# A minibinder for the strand and helix of HypA

An arginine stands at the end of a helix in HypA, a hydrogenase maturation factor from Bacillota. Beside that helix runs an exposed β-strand, with hydrophobic side chains lying between the two. A 71-residue minibinder was modelled against this site. All structures and binding effects described here, however plausible, are predictions and were not measured.

Target sequence: MHELAIMQSVVNVCEREAKSRGFRRVESITLSVGAVSGIVPECLYDFFPTAAKGSVAEGARLVTHTIPASIDCPDCGYSGEISGTECPRCGGWGYKLRQGREFYIESLEVE

Starting binder: KKRIIIMIPMNKDKKDKIIEKIKEFLEEKGIEYDGALYVEENNAILILFFENSDDAKEVLEFIREILEELQ

Structure prediction before any mutation:
């Protein structure tokens, strides 16, 4: 249950922030998920209720935002988004991934 | 009233410029906030706290823009 553990970690952060900042309920959680992270948002939605039960995050609205994959290509100098496997300017494979593997809490709306 | 917590991970070597830009934006808009910075070996996480959720949407859009440009 990889996704359950991920959601448990998100809930743990909510609990620590609640203790530190003195709020009692999380109304919404927005997550940033990289397009090539291997994390499927639908699975997060499925496991969240179980992970959040009994916590400050129980019943919170879960929102995901996708971080597009982007590259720096040293072969041709392209810097930007990629949707396939090749650099869109030169067709090469020698690029470096600049973003797209992230997973983090972007924001919490709290009461 | 609802409070918003924004969490901003960034590369450690780019954190000063990113934080400077965020602070300039918040000051220009007159938005009150409280902040904490956590620095790790290769990463940093800036946490911003806002007492008014209406301010947060504009800040989030700016943060996304800056992260795309500088990171």
């Amino acid at each position: 249950m990889h996704e359950l553990a991920i959601m448990q970690s998100v809930v743990n952060v909510c609990e620590r922030e609640a203790k530190s900042r003195g709020f009692r309920r999380v109304e919404s959680i927005t997550l940033s998920v990289g397009a090539v992270s291997g994390i499927v948002p639908e699975c997060l939605y499925d496991f969240f209720p179980t992970a959040a039960k009994g916590s400050v995050a129980e019943g919170a609205r879960l929102v995901t935002h996708t971080i597009p994959a982007s590259i720096d290509c040293p072969d041709c100098g392209y810097s930007g988004e990629i949707s396939g496997t090749e650099c869109p300017r030169c067709g090469g494979w020698g690029y470096k991934l600049r973003q797209g593997r992230e997973f983090y809490i972007e924001s919490l709306e709290v009461e | 009233k609802k409070r918003i917590i924004i969490m901003i991970p960034m590369n450690k070597d780019k954190k000063d410029k990113i934080i400077e830009k965020i602070k300039e934006f918040l000051e220009e808009k007159g938005i009150e906030y409280d902040g904490a910075l956590y620095v790790e070996e290769n990463n940093a996480i800036l946490i911003l706290f806002f007492e008014n959720s209406d301010d947060a949407k504009e800040v989030l859009e700016f943060i996304r823009e800056i992260l795309e440009e500088l990171q």

The binder's first strand paired with the target's through backbone hydrogen bonds, from binder positions 3, 5 and 7 to target V110, L108 and E106. A script chose the mutations, all in the binder. Each variant was built on and compared with the template, meaning the best design up to that point.

## The paired strands

The first variant combined R3Y and M7V. Binder R3 had bonded to the backbone of target V110, while M7 lay against target V13, E17, I105 and L108. Computed binding went down sharply, and no reliable pose emerged. Valine may have been too short to replace methionine, although the tyrosine could also have been responsible.

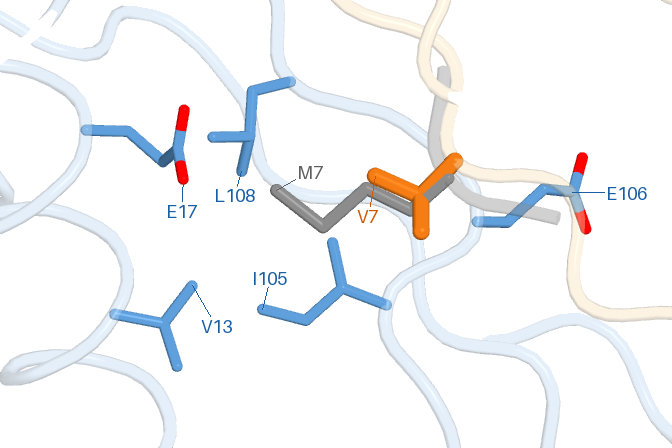
M7V near target V13, E17, I105 and L108, with the old side chain gray, the new one orange and target residues blue. In every panel, a dashed line is a polar contact in that particular model; the text counts only contacts that most of the models share.

K2R, P9F and D34E were tested together. Binder K2 had formed a salt bridge with target E27, P9 had rested on target Y104, and D34 had paired with target R21. The variant ranked far lower and could not be placed with confidence. Both charges were conserved, so altered side-chain size or the loss of proline's rigidity was a possible cause.

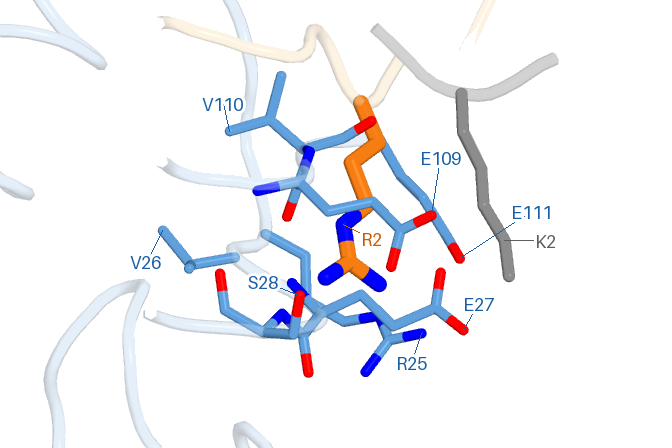
K2R near target E27, E109 and E111, with the variant overlaid on the earlier pose.

K2R appeared again with P9D, replacing the same partners of target E27 and Y104. The modelled interface deteriorated severely, again leaving no dependable pose. Both this variant and the previous one gained R2 and lost P9, so the two effects could not be separated.

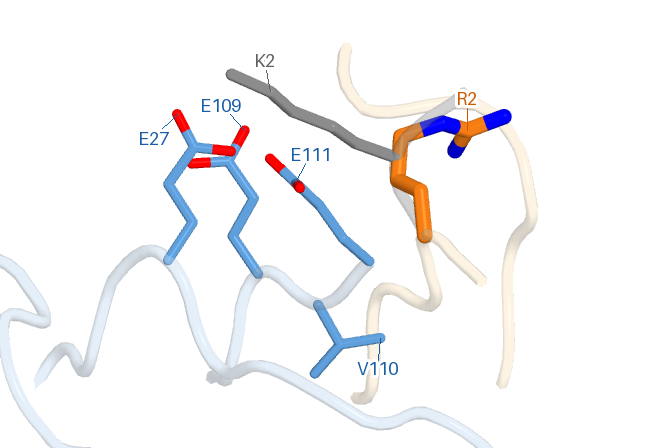
K2R beside target E27, E109, V110 and E111, superimposed on the earlier pose.

R3G alone removed the side chain of a residue that held target V110 through its backbone. Computed binding went up, and the variant became the template. Glycine kept the hydrogen bond, while binder K2 gained contact with target E111, and binder I5 with target R21 and V110. Shedding a bulky, positive side chain near R21 may have let the strand settle closer.

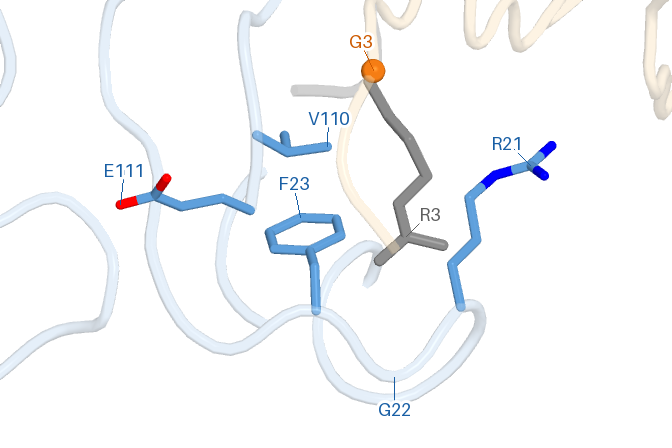
R3G with target R21, G22, F23, V110 and E111.

L60F enlarged a residue of the binder's second helix that leaned on target E106. The variant ranked about level with the template, which was retained. Phenylalanine also touched E106, but binder R64 lost its bonds to target H65 and E106, so the ring seemed to offer no net benefit.

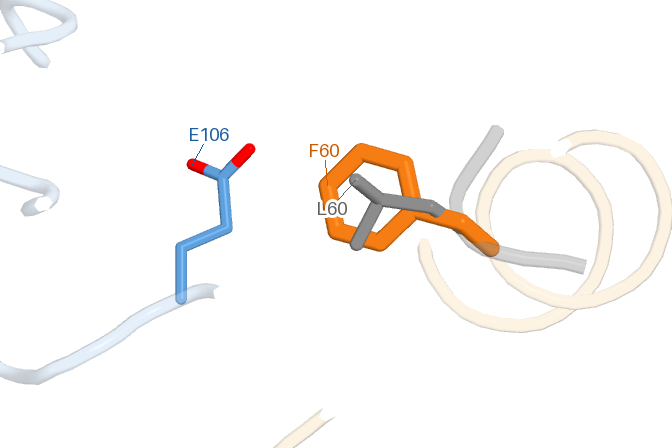
L60F beside target E106.

## Between the strand and the helix

K1N was paired with M7F. Binder K1 had only grazed the target around F23 and V110, whereas M7 occupied the space among target V13, E17, I105 and L108. The modelled interface improved, and both mutations were carried forward. F7 kept methionine's partners, N1 remained peripheral, and binder E68 gained a salt bridge to target R98. A rigid ring plausibly filled this largely hydrophobic space better, though neither mutation was tested alone.

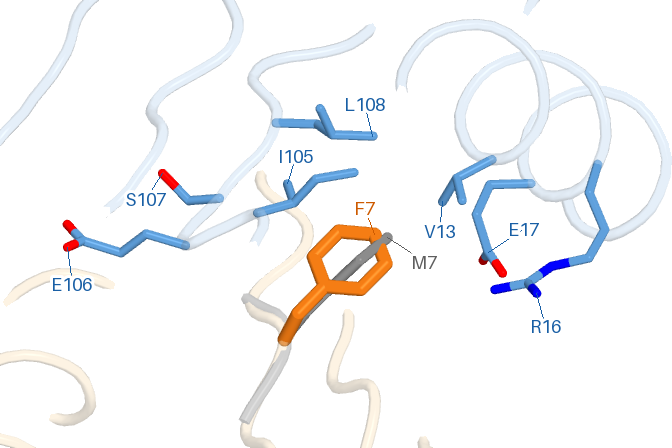
M7F among target V13, E17, I105 and L108.

K2H and P9Y replaced the binder's contacts with target E111 and Y104, respectively. This variant was inferior by the score. Y9 still met Y104 and added a hydrogen bond to the backbone of target I105, but H2 made only glancing contact and the bridge from binder E68 to target R98 disappeared. The new bond apparently did not make up for the other changes.

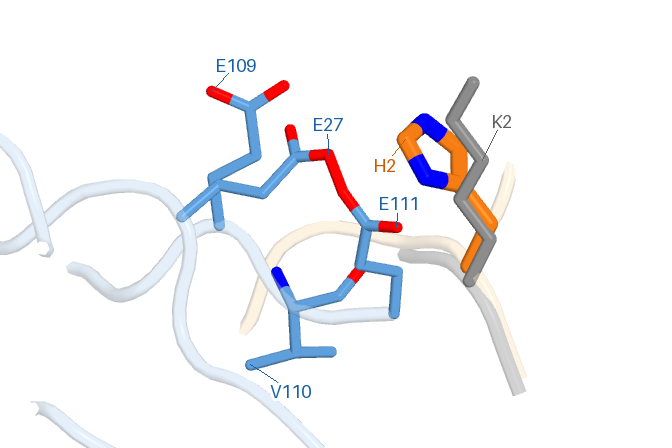
K2H near target E27, E109, V110 and E111.

F7Y added a hydroxyl to the ring beside target V13, and F49L shrank a binder residue lying on target R21. Computed binding went down. Y7 hydrogen-bonded to target E17 but left V13. L49 still touched R21, yet binder I5 and D34 lost their contacts with it. A polar ring tip, weaker support for the arginine, or both could have accounted for the decline.

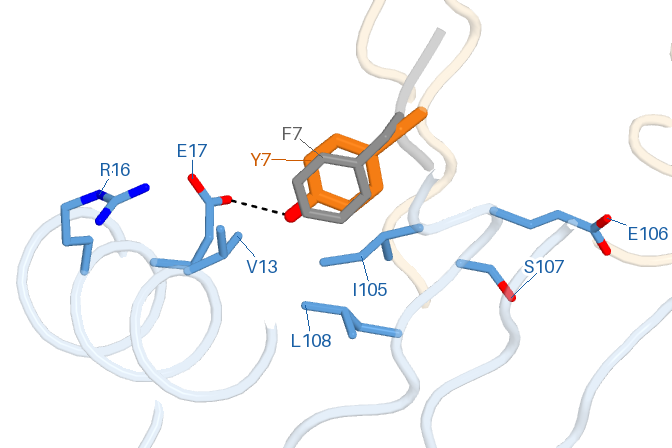
F7Y among target V13, E17, I105 and L108.

I4V, K12L and A36K changed three binder residues with little involvement: I4 brushed target S107 and L108, and the others had no consistent partner. The variant ranked higher and became the template. V4 stayed marginal and L12 made no lasting contact, while K36 hydrogen-bonded to target S20 despite the nearby positive charge of R21. That bond may have helped, but it was not isolated, and the contacts from binder I5 to target R21 and binder E68 to target R98 were lost.

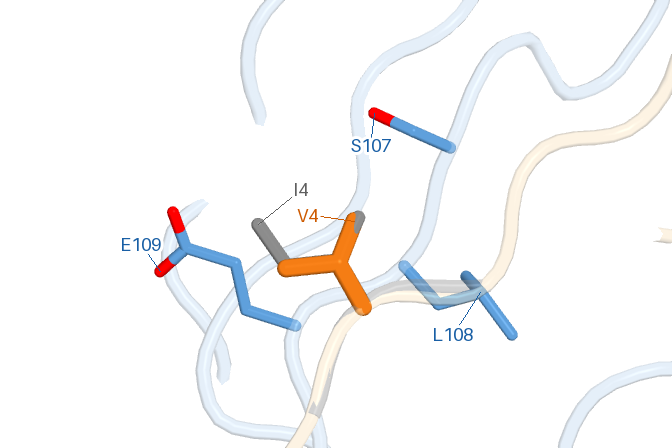
I4V opposite target S107, L108 and E109.

Next came I47L, F49P and E68I. Binder F49 had supported target R21, while I47 skimmed target R16 and E17, and E68 skimmed target R98. The modelled interface deteriorated. L47 reached R21 and I68 engaged target R98 and Q99, but P49 lost touch with the target. Bonds from binder N1 and D34 to R21, and from K36 to S20, also vanished. Proline may have distorted the binder sheet that faced this helix.

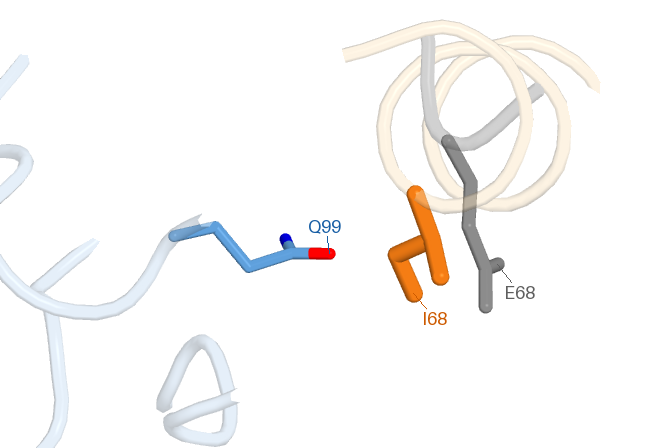
E68I beside target Q99.

I5G, F7Y and D34K altered three interface residues at once. Binder I5 had nestled against target E17, F23, L108 and V110, F7 against V13, I105 and L108, and D34 had bridged to R21. Computed binding fell steeply, with no trustworthy pose. Glycine would be expected to leave a cavity and lysine to repel R21, but their shares of the loss were unknown.

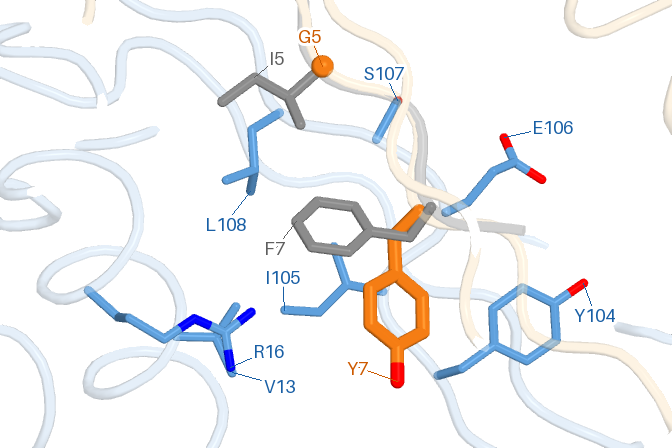
F7Y and I5G overlaid on the earlier pose, with target V13, I105, E106 and L108.

I5Y, I6N and D34Q revisited the binder's contacts with target F23 and R21, and also changed I6, which lightly touched target E106 and S107. The result was far inferior by the score. Y5 retained most of isoleucine's partners but exchanged E17 for R21, and N6 stayed marginal. Q34 offered R21 only a neutral hydrogen bond, and binder R64 lost target H65. Losing the charge pair and two strand-favoring isoleucines may have contributed.

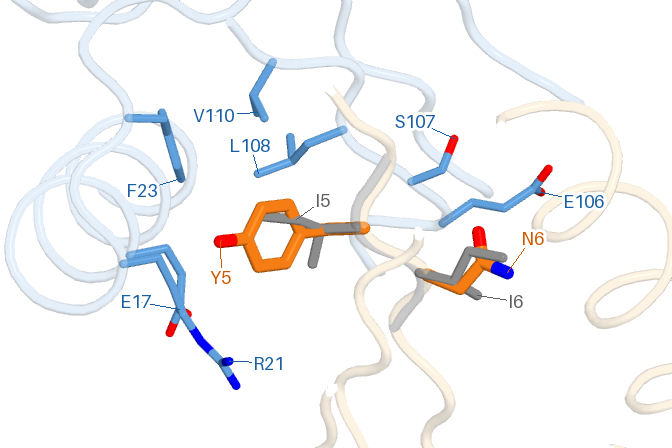
I5Y and I6N with target R21, F23, E106, S107, L108 and V110.

## The rim of the interface

K2N replaced a binder lysine that by then only brushed target V110 and E111. Computed binding was essentially unchanged, and the template stayed. N2 settled against E111 and binder I5 regained target R21. A positive charge at position 2 therefore seemed dispensable in this template.

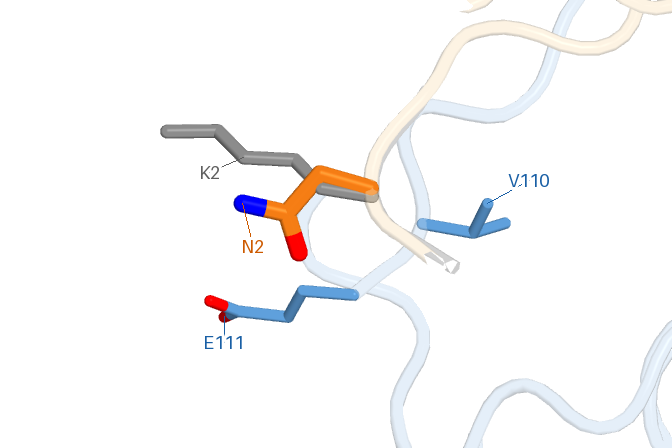
K2N near target V110 and E111.

K2E, I6L and P9D changed two binder residues that lightly touched the target strand, along with the proline on target Y104. The variant ranked lower. E2 and L6 remained marginal, D9 abandoned Y104, and the hydrogen bonds from binder N1 to target R21 and binder R64 to target H65 were lost. Removing nonpolar contact and adding acids near an already acidic strand were both plausible costs.

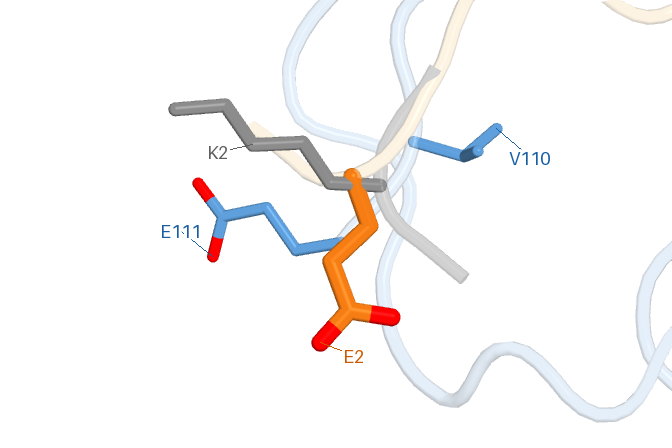
K2E near target V110 and E111.

E68K reversed a binder charge on the fringe of target R98. The modelled interface held steady, and the mutation was not kept. Lysine was just as loosely associated with R98, suggesting that charge here mattered little.

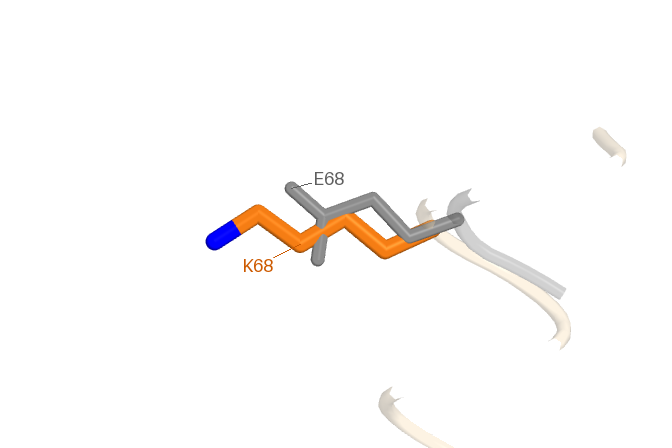
E68K, with no target residue close enough to be drawn.

I5Q, I6M and P9F replaced the binder residue on target F23, L108 and V110, its lightly engaged neighbor, and the proline on target Y104. The variant ranked much lower, and its position on the target was unresolved. A polar amide probably suited the hydrophobic patch poorly, though the other mutations may have added to the loss.

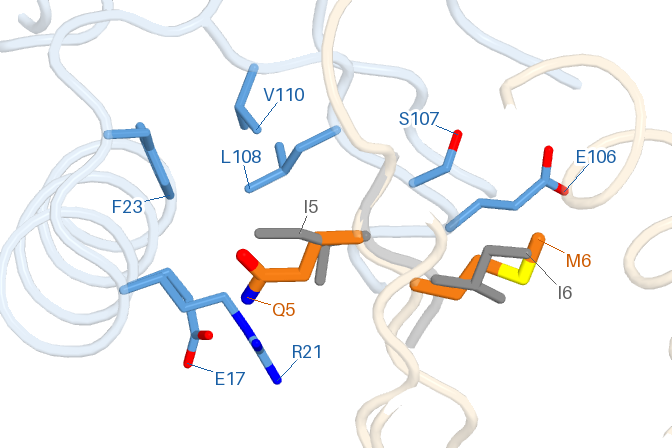
I5Q and I6M superimposed on the earlier pose, near target F23, E106, S107, L108 and V110.

K17E changed a binder helix residue with no regular target contact, while K36A removed the hydrogen-bond partner of target S20. Computed binding went down. Neither new residue engaged the target, and binder N1 lost its bond to target R21, although binder I5 regained contact there. This was consistent with a useful role for K36, but an indirect effect of K17E remained possible.

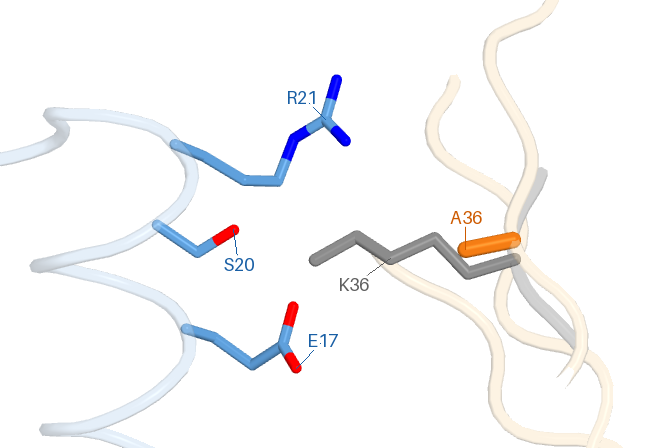
K36A opposite target E17, S20 and R21.

N1G removed the binder asparagine that bonded to the backbone of target R21. The variant was equivalent by the score and was not adopted. G1 merely skimmed target E27 and V110, so the terminal hydrogen bond appeared to contribute little.

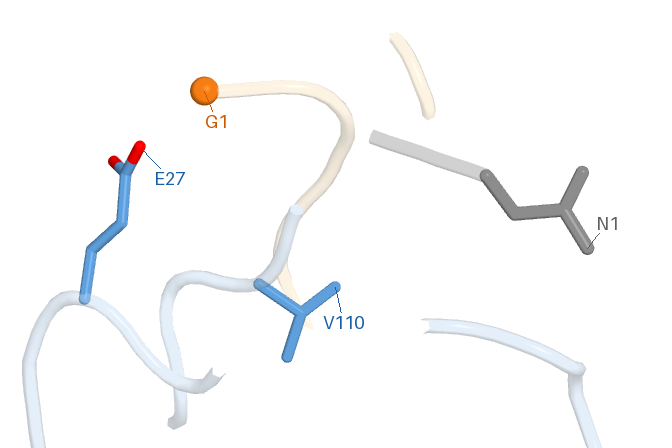
N1G near target E27 and V110, with the old binder overlaid on the new pose.

V4P and Q71M changed binder residues that had grazed the target's S107–E109 stretch and R98, respectively. The modelled interface deteriorated greatly, and the binder adopted a different pose, with P4 on target Y104 and M71 on target R101. Proline lacks a backbone NH and fits poorly within a strand, so it probably disrupted the original pairing.

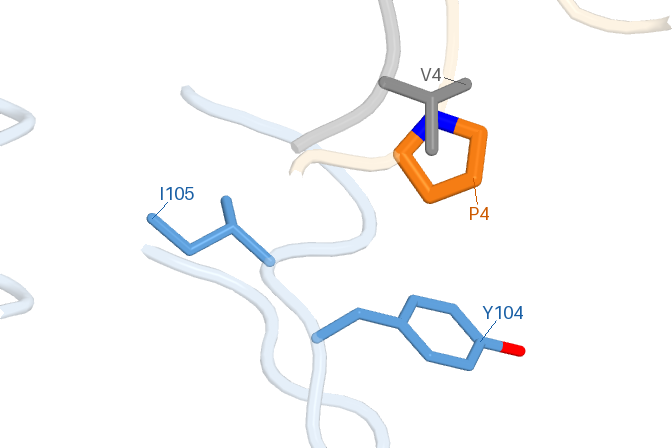
V4P near target Y104 and I105, with the old binder overlaid on the new pose.

## What the target wants

The best design carried K1N, R3G, I4V, M7F, K12L and A36K. It ranked far higher than the start, and its interface was predicted with confidence.

Final binder: NKGVIIFIPMNLDKKDKIIEKIKEFLEEKGIEYDGKLYVEENNAILILFFENSDDAKEVLEFIREILEELQ

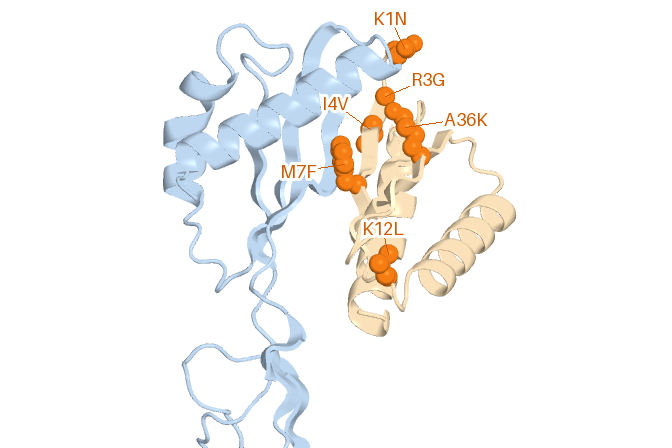
The final complex, with the target pale blue, the binder pale orange and side chains that differ from the start as orange spheres.

The predictions favored a regular binder strand whose positions 3, 5 and 7 bonded to the backbone of target V110, L108 and E106. Glycine was preferred over arginine at 3, the only gain traced to a single mutation. Hydrophobic side chains filled the adjoining space: isoleucine at 5 against target F23, L108 and V110, and phenylalanine at 7 against target V13, I105 and L108. Proline at 9 rested on target Y104, and every variant replacing it ranked lower, though always with other mutations present.

At the target helix, the favored arrangement offered R21 an aspartate at 34 and an aromatic ring at 49, with a lysine at 36 reaching S20. On the other flank, binder L60 and R64 met target E106, and R64 also bonded to target H65. Binder positions 1, 2, 60 and 68 each tolerated a substitution.

Mostly on the evidence of combined mutations, the predictions argued against proline at 4 or 49, glycine or polar groups at 5, valine or tyrosine at 7, and the loss of negative charge at 34.